Antibody recognition of a basic, aromatic-rich strand face on a phage protein

The target is a phage protein, possibly a single domain of a longer chain, and the binder is an antibody Fv. The chemical problem is a mixed surface. Arginines and lysines give it a strong positive charge, yet isoleucine, leucine, tyrosine and tryptophan lie among them, with one glutamate nearby. A binder has to answer the charge without wasting the greasy patches. Every structure and every change in binding described here was computed by a model; none was measured.

Target sequence: MAKRKYKSDKFQVRRINREWWVLEKDLESNCYLKHEQVATKTLANNYADDYIEQYYMNLYIQEQLKKPETV
Starting antibody, heavy then light chain: VH: EVQLQESGAELMKPGASVKISCKATGYTDASLSIEWIKQRPGHSLEWIGEIKIYKGKTYYNEKVKGKVTFTADASSNTAYMQLSSLTSEDSAVYYCARNDPQDSYWGQGTTLTVSS VL: DIELTQSPATLSVTPGDSVSLSCRASQSVDEELHWYQQKSHESPRLLIKYATDLISGIPSRFSGSGSGTDFTLSINSVETEDFGVYFCQQDESDTVTFGGGTKLDIK

Structure prediction before any mutation:
Amino acid sequence: MAKRKYKSDKFQVRRINREWWVLEKDLESNCYLKHEQVATKTLANNYADDYIEQYYMNLYIQEQLKKPETV
Amino acid sequence: EVQLQESGAELMKPGASVKISCKATGYTDASLSIEWIKQRPGHSLEWIGEIKIYKGKTYYNEKVKGKVTFTADASSNTAYMQLSSLTSEDSAVYYCARNDPQDSYWGQGTTLTVSS
Amino acid sequence: DIELTQSPATLSVTPGDSVSLSCRASQSVDEELHWYQQKSHESPRLLIKYATDLISGIPSRFSGSGSGTDFTLSINSVETEDFGVYFCQQDESDTVTFGGGTKLDIK
């Protein structure tokens, strides 16, 4: 039985009207928006962890691109 | 703003059929679903089932098999629930409800009274 | 069907008291447990979604806790507008179910 790997609230898995959804938190409104409907809870949890990993990796990359080079 | 407006109260005789409506206004998306919930006086809430408005897919509580039929008019965002072969056990308030990720929205309720 | 058992059935309190309402599921519903308030002659009002998430516009004296089978709705310093019936609801399973309710009476 797969469990969530990450604690981040940027992506969550919720059941809405008999469907499993990966929801993405919109940082401006602080609301969750439907991101992807997934067939099972287990698969949705795996997808959410993948989306979290991609999100934070992208943030890290963008922050490195803004830094001046260290001598 | 999301709102659900139900049709008015009904007084019916045993054996008749009745059709209750629920119109959704405000934000919608392709996954719009309307649930139906029954509340008899002095009892808790009972989930009747759900209709996905645009897909037309219906889901029923096994307890209401043969009693209830859901239909919808997608062009007007309106769900309908038909109750057949009415008995006194069908006297209740009937709510429609809609869920989204942040909240749940309920109609005002339709009171159905079945008396001889 | 997943049975939700709420206790106590009735709770009488004085305004200012703090209370906890219990909801127990017959099998795990993870975090897919929601709390509603219903006042006389009104539709149910959602208070807490996903066991712990307070709905916008609901006073912060309301809070939810639990996961799996044991859930609690807490009200810190009950106010007179809080009387009514409180229901838990789960939608983790294909058939949605509600608890029997807890009536909160002002003493």

Binder residues carry the prefix H: or L: and are numbered sequentially along each chain; residues without a prefix belong to the target. In the starting model, heavy-chain CDR3 covered the greasy patch, with H:P101 against I16, L23, Y32 and K34. Heavy-chain CDR2 met N17, R18 and E19, H:K52 and H:K55 both pairing with E19. The light chain supplied acids: L:D53 to R14, L:D94 to R15 and L:D30 to K41. In each round, mutations were made to the parent sequence, the best design so far.

Round 1. The mutations were H:Q102N + L:D91N. In CDR3 of the heavy chain, H:Q102 packed against C31 and Y32, and its side chain hydrogen-bonded to the backbone of Y32. L:D91, in light-chain CDR3, only grazed R15. The double mutant was predicted to bind better and became the parent sequence. H:N102 kept all its predecessor's contacts, while L:N91 gained a hydrogen bond to the backbone of R15. That added polar contact may have helped, although the two changes were not separated.

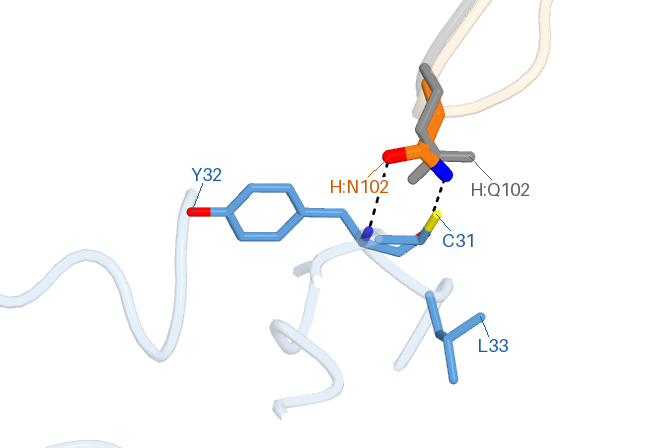
Close-up of H:Q102N beside target residues C31, Y32 and L33, with the old side chain in gray, the new one in orange and the target in blue. Dashes in these pictures mark polar contacts in a single prediction; the discussion ignores those that don't recur across predictions.

Round 2. L:Y50D + L:D53Y exchanged two side chains within light-chain CDR2. L:Y50 had packed on R14, and L:D53 had formed a salt bridge with the same arginine. Predicted affinity was lower, so the parent sequence stood. L:D50 both touched R14 and paired with its charge, but L:Y53 merely brushed N30. The swap preserved a charge pair while apparently giving up the tyrosine's broad contact with R14, a likely cost.

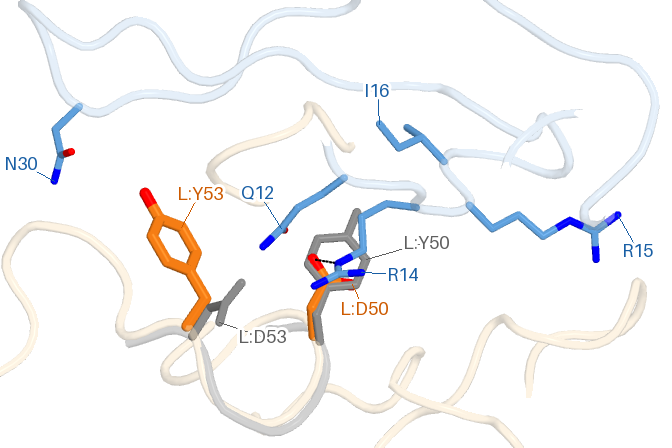
Close-up of L:Y50D and L:D53Y near target residues R14, R15 and N30.

Round 3. H:E35G + L:E31Y came next. H:E35, in heavy-chain CDR1, hydrogen-bonded to N17; L:E31, in light-chain CDR1, made only slight contact with R14. The pair was far inferior by the score and was dropped. L:Y31 now packed on R14, but H:G35 had no steady target contact, and the salt bridge from H:D29 to K34 disappeared. Glycine has no side chain with which to replace the glutamate's hydrogen bond, which may explain part of the loss.

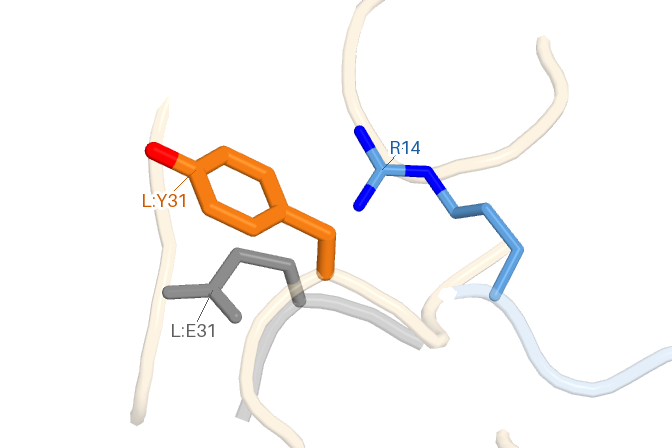
Close-up of L:E31Y beside target residue R14.

Round 4. Two leucines were introduced: H:S33L + L:Y50L. H:S33 had packed on N17 from heavy-chain CDR1, and L:Y50 on R14. The modelled interaction became much weaker, and the parent sequence was kept. Neither leucine was placed reliably enough to assign contacts. A plausible reason is that leucine offers no polar group to the amide of N17 or the charge of R14, but the pairing hides which position mattered more.

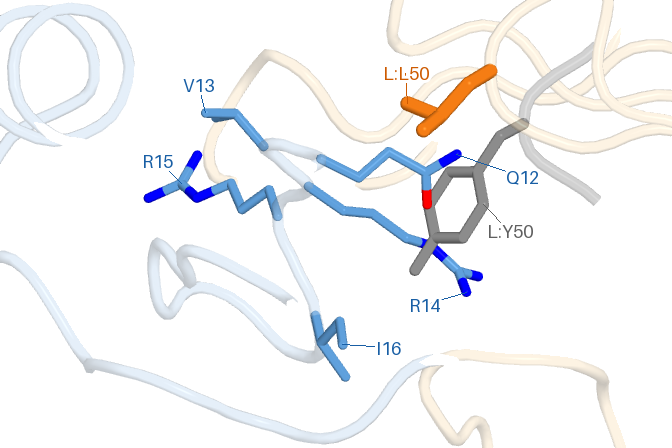
Close-up of L:Y50L among target residues V13, R14 and R15.

Round 5. The mutations H:Y59W + H:N102L touched two heavy-chain loops. H:Y59, in CDR2, packed on R18; H:N102 packed on C31 and Y32 and hydrogen-bonded to the backbone of Y32. This variant was predicted to bind worse and was not carried forward. H:W59 still covered R18, whereas H:L102 shifted to I16 and lost its former contacts. Leucine's side chain cannot hydrogen-bond, so the lost link to Y32 is a reasonable suspect.

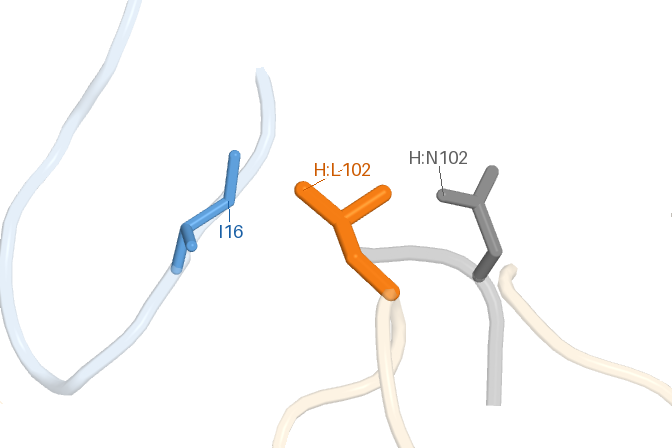
Close-up of H:N102L near target residue I16, with the old binder laid onto the new pose.

Round 6. H:P101L + L:Y50E replaced the proline packed against I16, L23, Y32 and K34, along with the tyrosine on R14. The result was far inferior by the score, leaving the parent sequence unchanged. The model gave no dependable placement for either new side chain. Leucine is greasy too, and glutamate carries the charge that should suit R14, so simple polarity does not account for the drop; the contacts leave it unexplained.

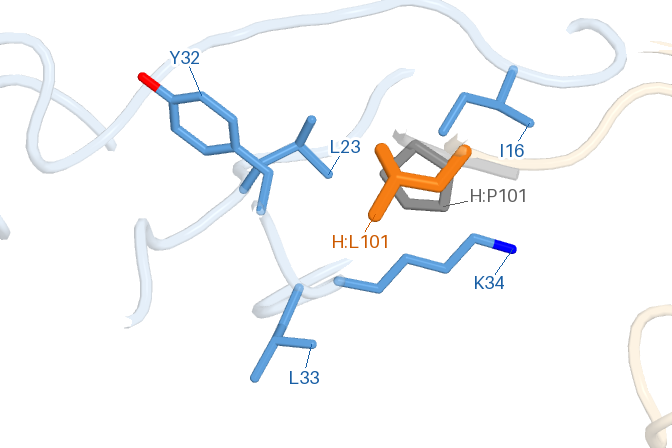
Close-up of H:P101L among target residues I16, L23, Y32 and K34.

Round 7. In H:Y59Q + H:P101E, the ring on R18 gave way to an amide, and the proline in the greasy patch to an acid. Predicted affinity was far lower, and both mutations were discarded. Neither new residue had a trustworthy position. Burying a charged glutamate near I16, L23 and Y32 would be expected to be costly, though losing the ring at H:59 may have contributed.

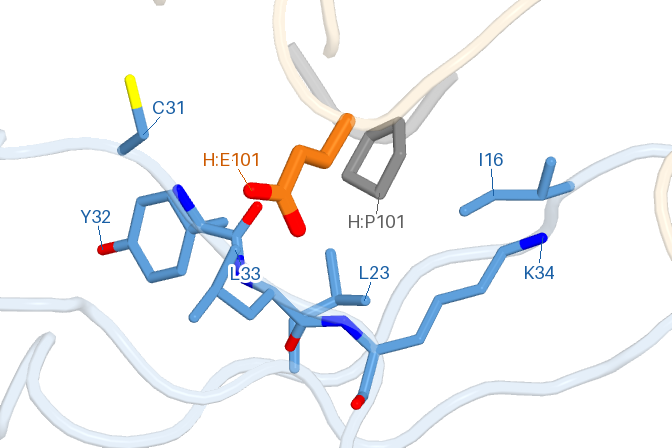
Close-up of H:P101E near target residues I16, L23, Y32 and K34, with the variant laid onto the earlier design's pose.

Round 8. H:S33A + H:N99D paired a trimmed side chain with a new acid. H:S33 packed on N17, and H:N99, in heavy-chain CDR3, lightly touched I16 and N17. The modelled interaction grew stronger, and both mutations entered the parent sequence. H:A33 still packed on N17, and H:D99 settled against I16. Elsewhere H:E50 gained a salt bridge with R18, while H:D29 lost its own with K34. An added negative charge suits this basic surface, which may be why the pair did well.

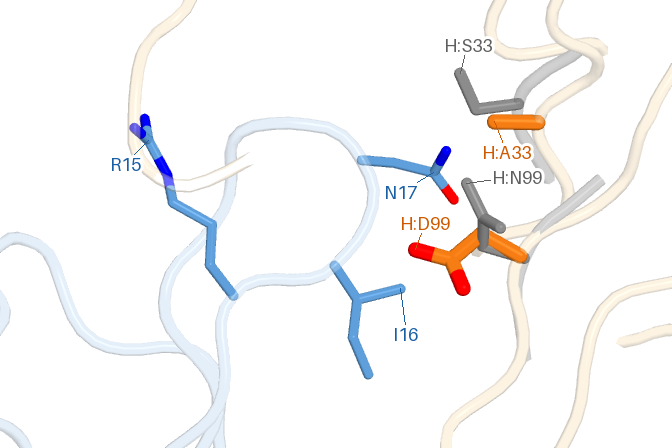
Close-up of H:N99D and H:S33A around target residues R15, I16 and N17.

Round 9. H:D99L + L:S93V put greasy side chains into both CDR3 loops. H:D99 had packed on I16, and L:S93 had hardly met R15. The double mutant was predicted to bind far worse, so H:D99 and L:S93 stayed. No contacts could be assigned with confidence to either replacement. Leucine might have seemed a natural partner for I16; the loss of the acid's charge is one possible reason that it failed.

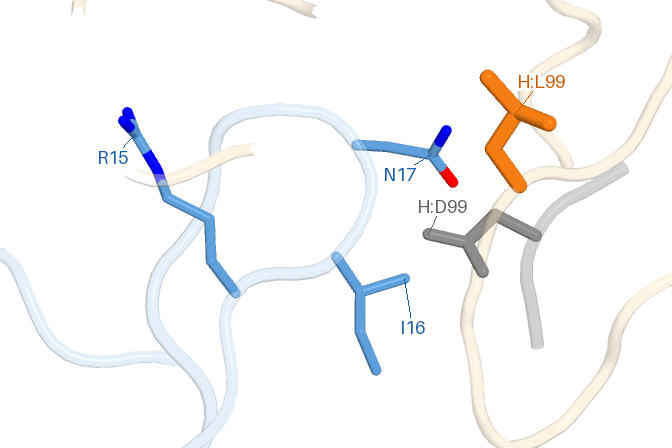
Close-up of H:D99L near target residues R15, I16 and N17, with the variant laid onto the earlier design's pose.

Round 10. The light-chain mutations were L:E92A + L:S93E. L:E92 held R15 through a backbone hydrogen bond, next to the lightly engaged L:S93. By the score, the variant was neither superior nor inferior, and the parent sequence was retained. L:A92 made the same backbone hydrogen bond, and L:E93 only skimmed R15 and R18. A bond made by the main chain need not depend on the side chain, which fits the unchanged result.

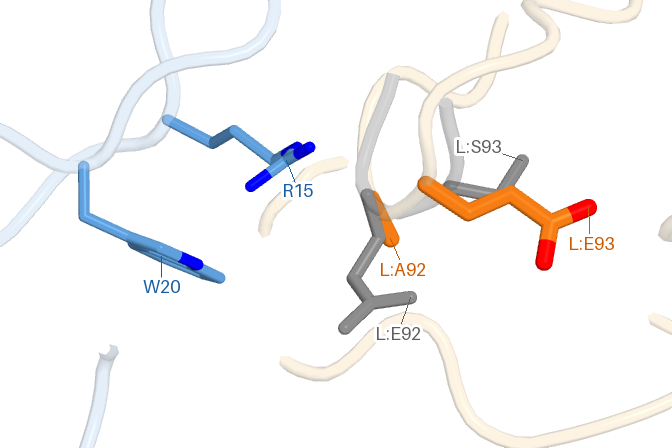
Close-up of L:E92A and L:S93E beside target residues R15 and W20.

Round 11. H:Y59F + L:S93Y removed a hydroxyl from the ring on R18 and added an aromatic ring where L:S93 had scarcely reached R15. Predicted affinity was essentially unchanged, and neither mutation was adopted. H:F59 packed on R18 as the tyrosine had, while L:Y93 still made only marginal contact with R15. The aromatic face at H:59 seems to matter more than its hydroxyl.

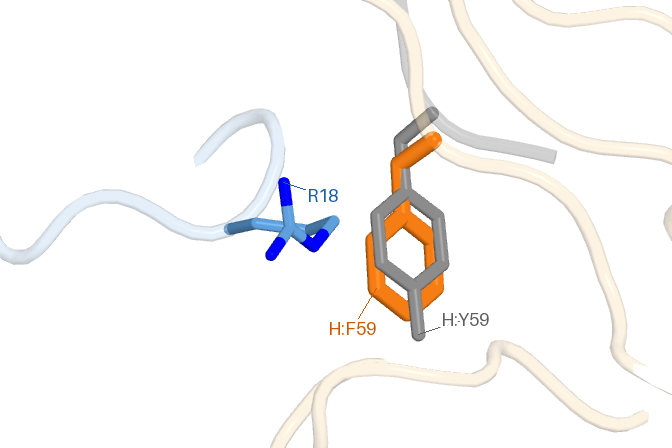
Close-up of H:Y59F against target residue R18.

Round 12. H:E50G + H:N102S shortened two contact residues. H:E50 packed on N17 and R18 and formed a salt bridge with R18; H:N102 packed on C31 and Y32 and hydrogen-bonded to the backbone of Y32. The modelled interaction got weaker, and the parent sequence was kept. H:G50 had no steady contact, while H:S102 saved the hydrogen bond but not the packing. Loss of the acid facing R18 is a probable factor, as is the thinner contact at H:102.

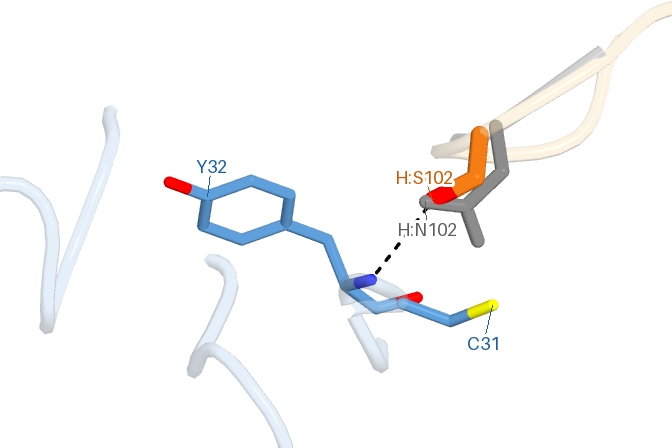
Close-up of H:N102S beside target residues C31 and Y32.

Round 13. H:D99E + L:E31S lengthened the acid on I16 and removed another that only brushed R14 and K41. Predicted binding was about level with the parent sequence, which remained in place. H:E99 again packed on I16, and L:S31 touched R14 only lightly. H:E50 lost its salt bridge with R18, but L:E92 gained one with K41. Keeping the negative charge at H:99 may explain why the longer side chain was tolerated.

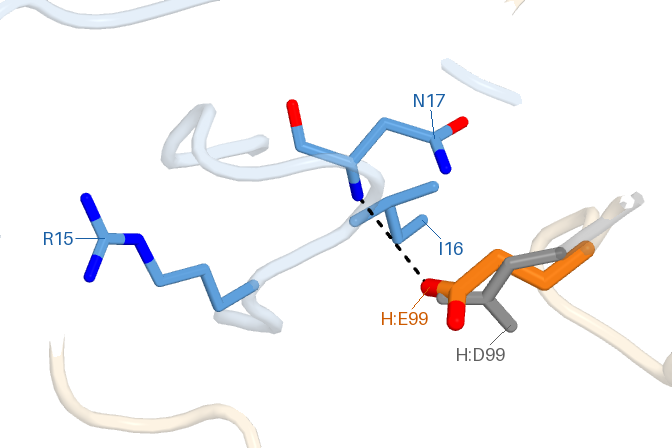
Close-up of H:D99E among target residues R15, I16 and N17.

Round 14. H:S31W + H:D99E combined the same acid exchange with a large aromatic in heavy-chain CDR1, where H:S31 had hydrogen-bonded to K34. The score showed no clear difference, so the parent sequence did not change. H:W31 packed on E19, W21 and Q37, and H:E99 stayed on I16. H:D29 regained its salt bridge with K34, while H:E50 lost the one with R18. These gains and losses may have offset each other.

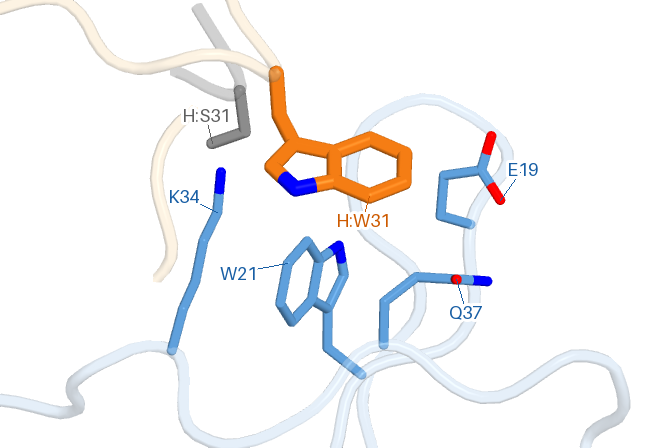
Close-up of H:S31W near target residues E19, W21, K34 and Q37.

Round 15. The mutations H:S31D + L:E92Y changed the serine bonded to K34 and the glutamate whose backbone held R15. This version was superior by the score, and both were carried forward. H:D31 packed on W21, despite sitting close to the like charge of E19. L:Y92 kept the backbone hydrogen bond and added packing on W20. H:D29 again paired with K34, and L:D94 with R18. Aromatic contact with W20 is a likely contributor, though the two mutations were not tested apart.

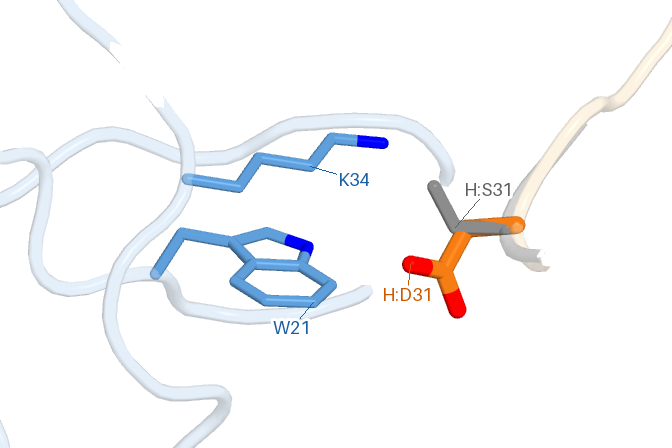
Close-up of H:S31D beside target residues W21 and K34.

Round 16. H:D29T + H:D99N removed two acids, one in a salt bridge with K34 and the other packed on I16. The pair was predicted to bind worse, and the parent sequence was kept. H:T29 had no steady target contact, and H:N99 only grazed I16 and N17. H:D31 took over the salt bridge with K34 but gave up its packing on W21. Losing two negative charges against a basic target plausibly explains the decline.

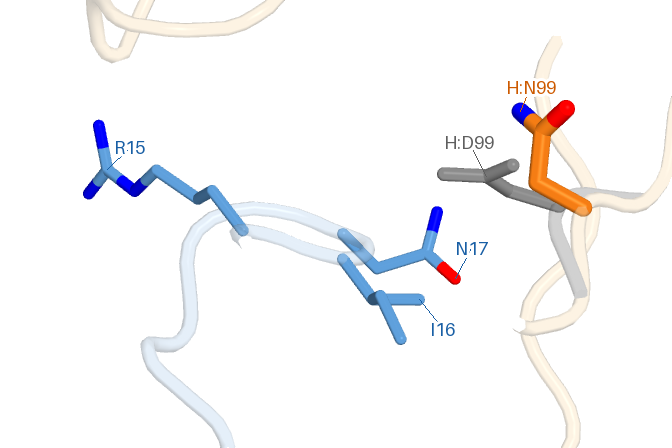
Close-up of H:D99N near target residues R15, I16 and N17.

The best design was therefore the one from round 15, carrying H:S31D, H:S33A, H:N99D, H:Q102N, L:D91N and L:E92Y. It was predicted to bind far better than the starting antibody.

Final antibody, heavy then light chain: VH: EVQLQESGAELMKPGASVKISCKATGYTDADLAIEWIKQRPGHSLEWIGEIKIYKGKTYYNEKVKGKVTFTADASSNTAYMQLSSLTSEDSAVYYCARDDPNDSYWGQGTTLTVSS VL: DIELTQSPATLSVTPGDSVSLSCRASQSVDEELHWYQQKSHESPRLLIKYATDLISGIPSRFSGSGSGTDFTLSINSVETEDFGVYFCQQNYSDTVTFGGGTKLDIK

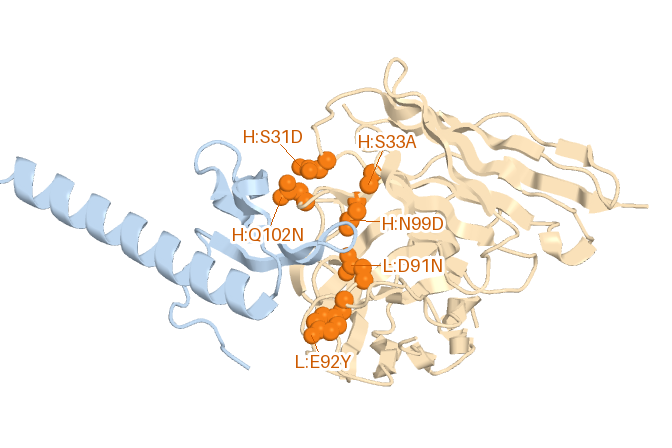
The whole final complex, with the target in pale blue, the binder in pale orange and the side chains that differ from the start as orange spheres.

What this target wants, as far as the predictions go, is acids placed opposite its basic residues and compact or aromatic groups on its greasy ones. They favor an acid at H:99, where aspartate and glutamate scored alike and asparagine and leucine appeared only in losing pairs. They also favor keeping H:E50 for R18, H:E35 for N17, H:D29 for K34 and L:D53 for R14, though each was tested only alongside another change.

In the greasy patch, H:P101 is best left alone, since leucine and glutamate both came with large losses. H:102 favors asparagine, which combines packing with a hydrogen bond to Y32; serine and leucine each gave up part of that. H:33 favors a small residue. H:59 favors an aromatic ring over R18, with phenylalanine as good as tyrosine. L:50 favors tyrosine, as aspartate, leucine and glutamate all appeared in losing pairs.

L:92 tolerates alanine, but tyrosine, which reaches W20, belonged to a better pair. L:N91 and H:D31 likewise rest on paired evidence. L:93 looks permissive, with glutamate and tyrosine both neutral. The main things to avoid are leucine in place of polar or charged contacts, a charge at H:101, and the removal of acids that face arginine or lysine.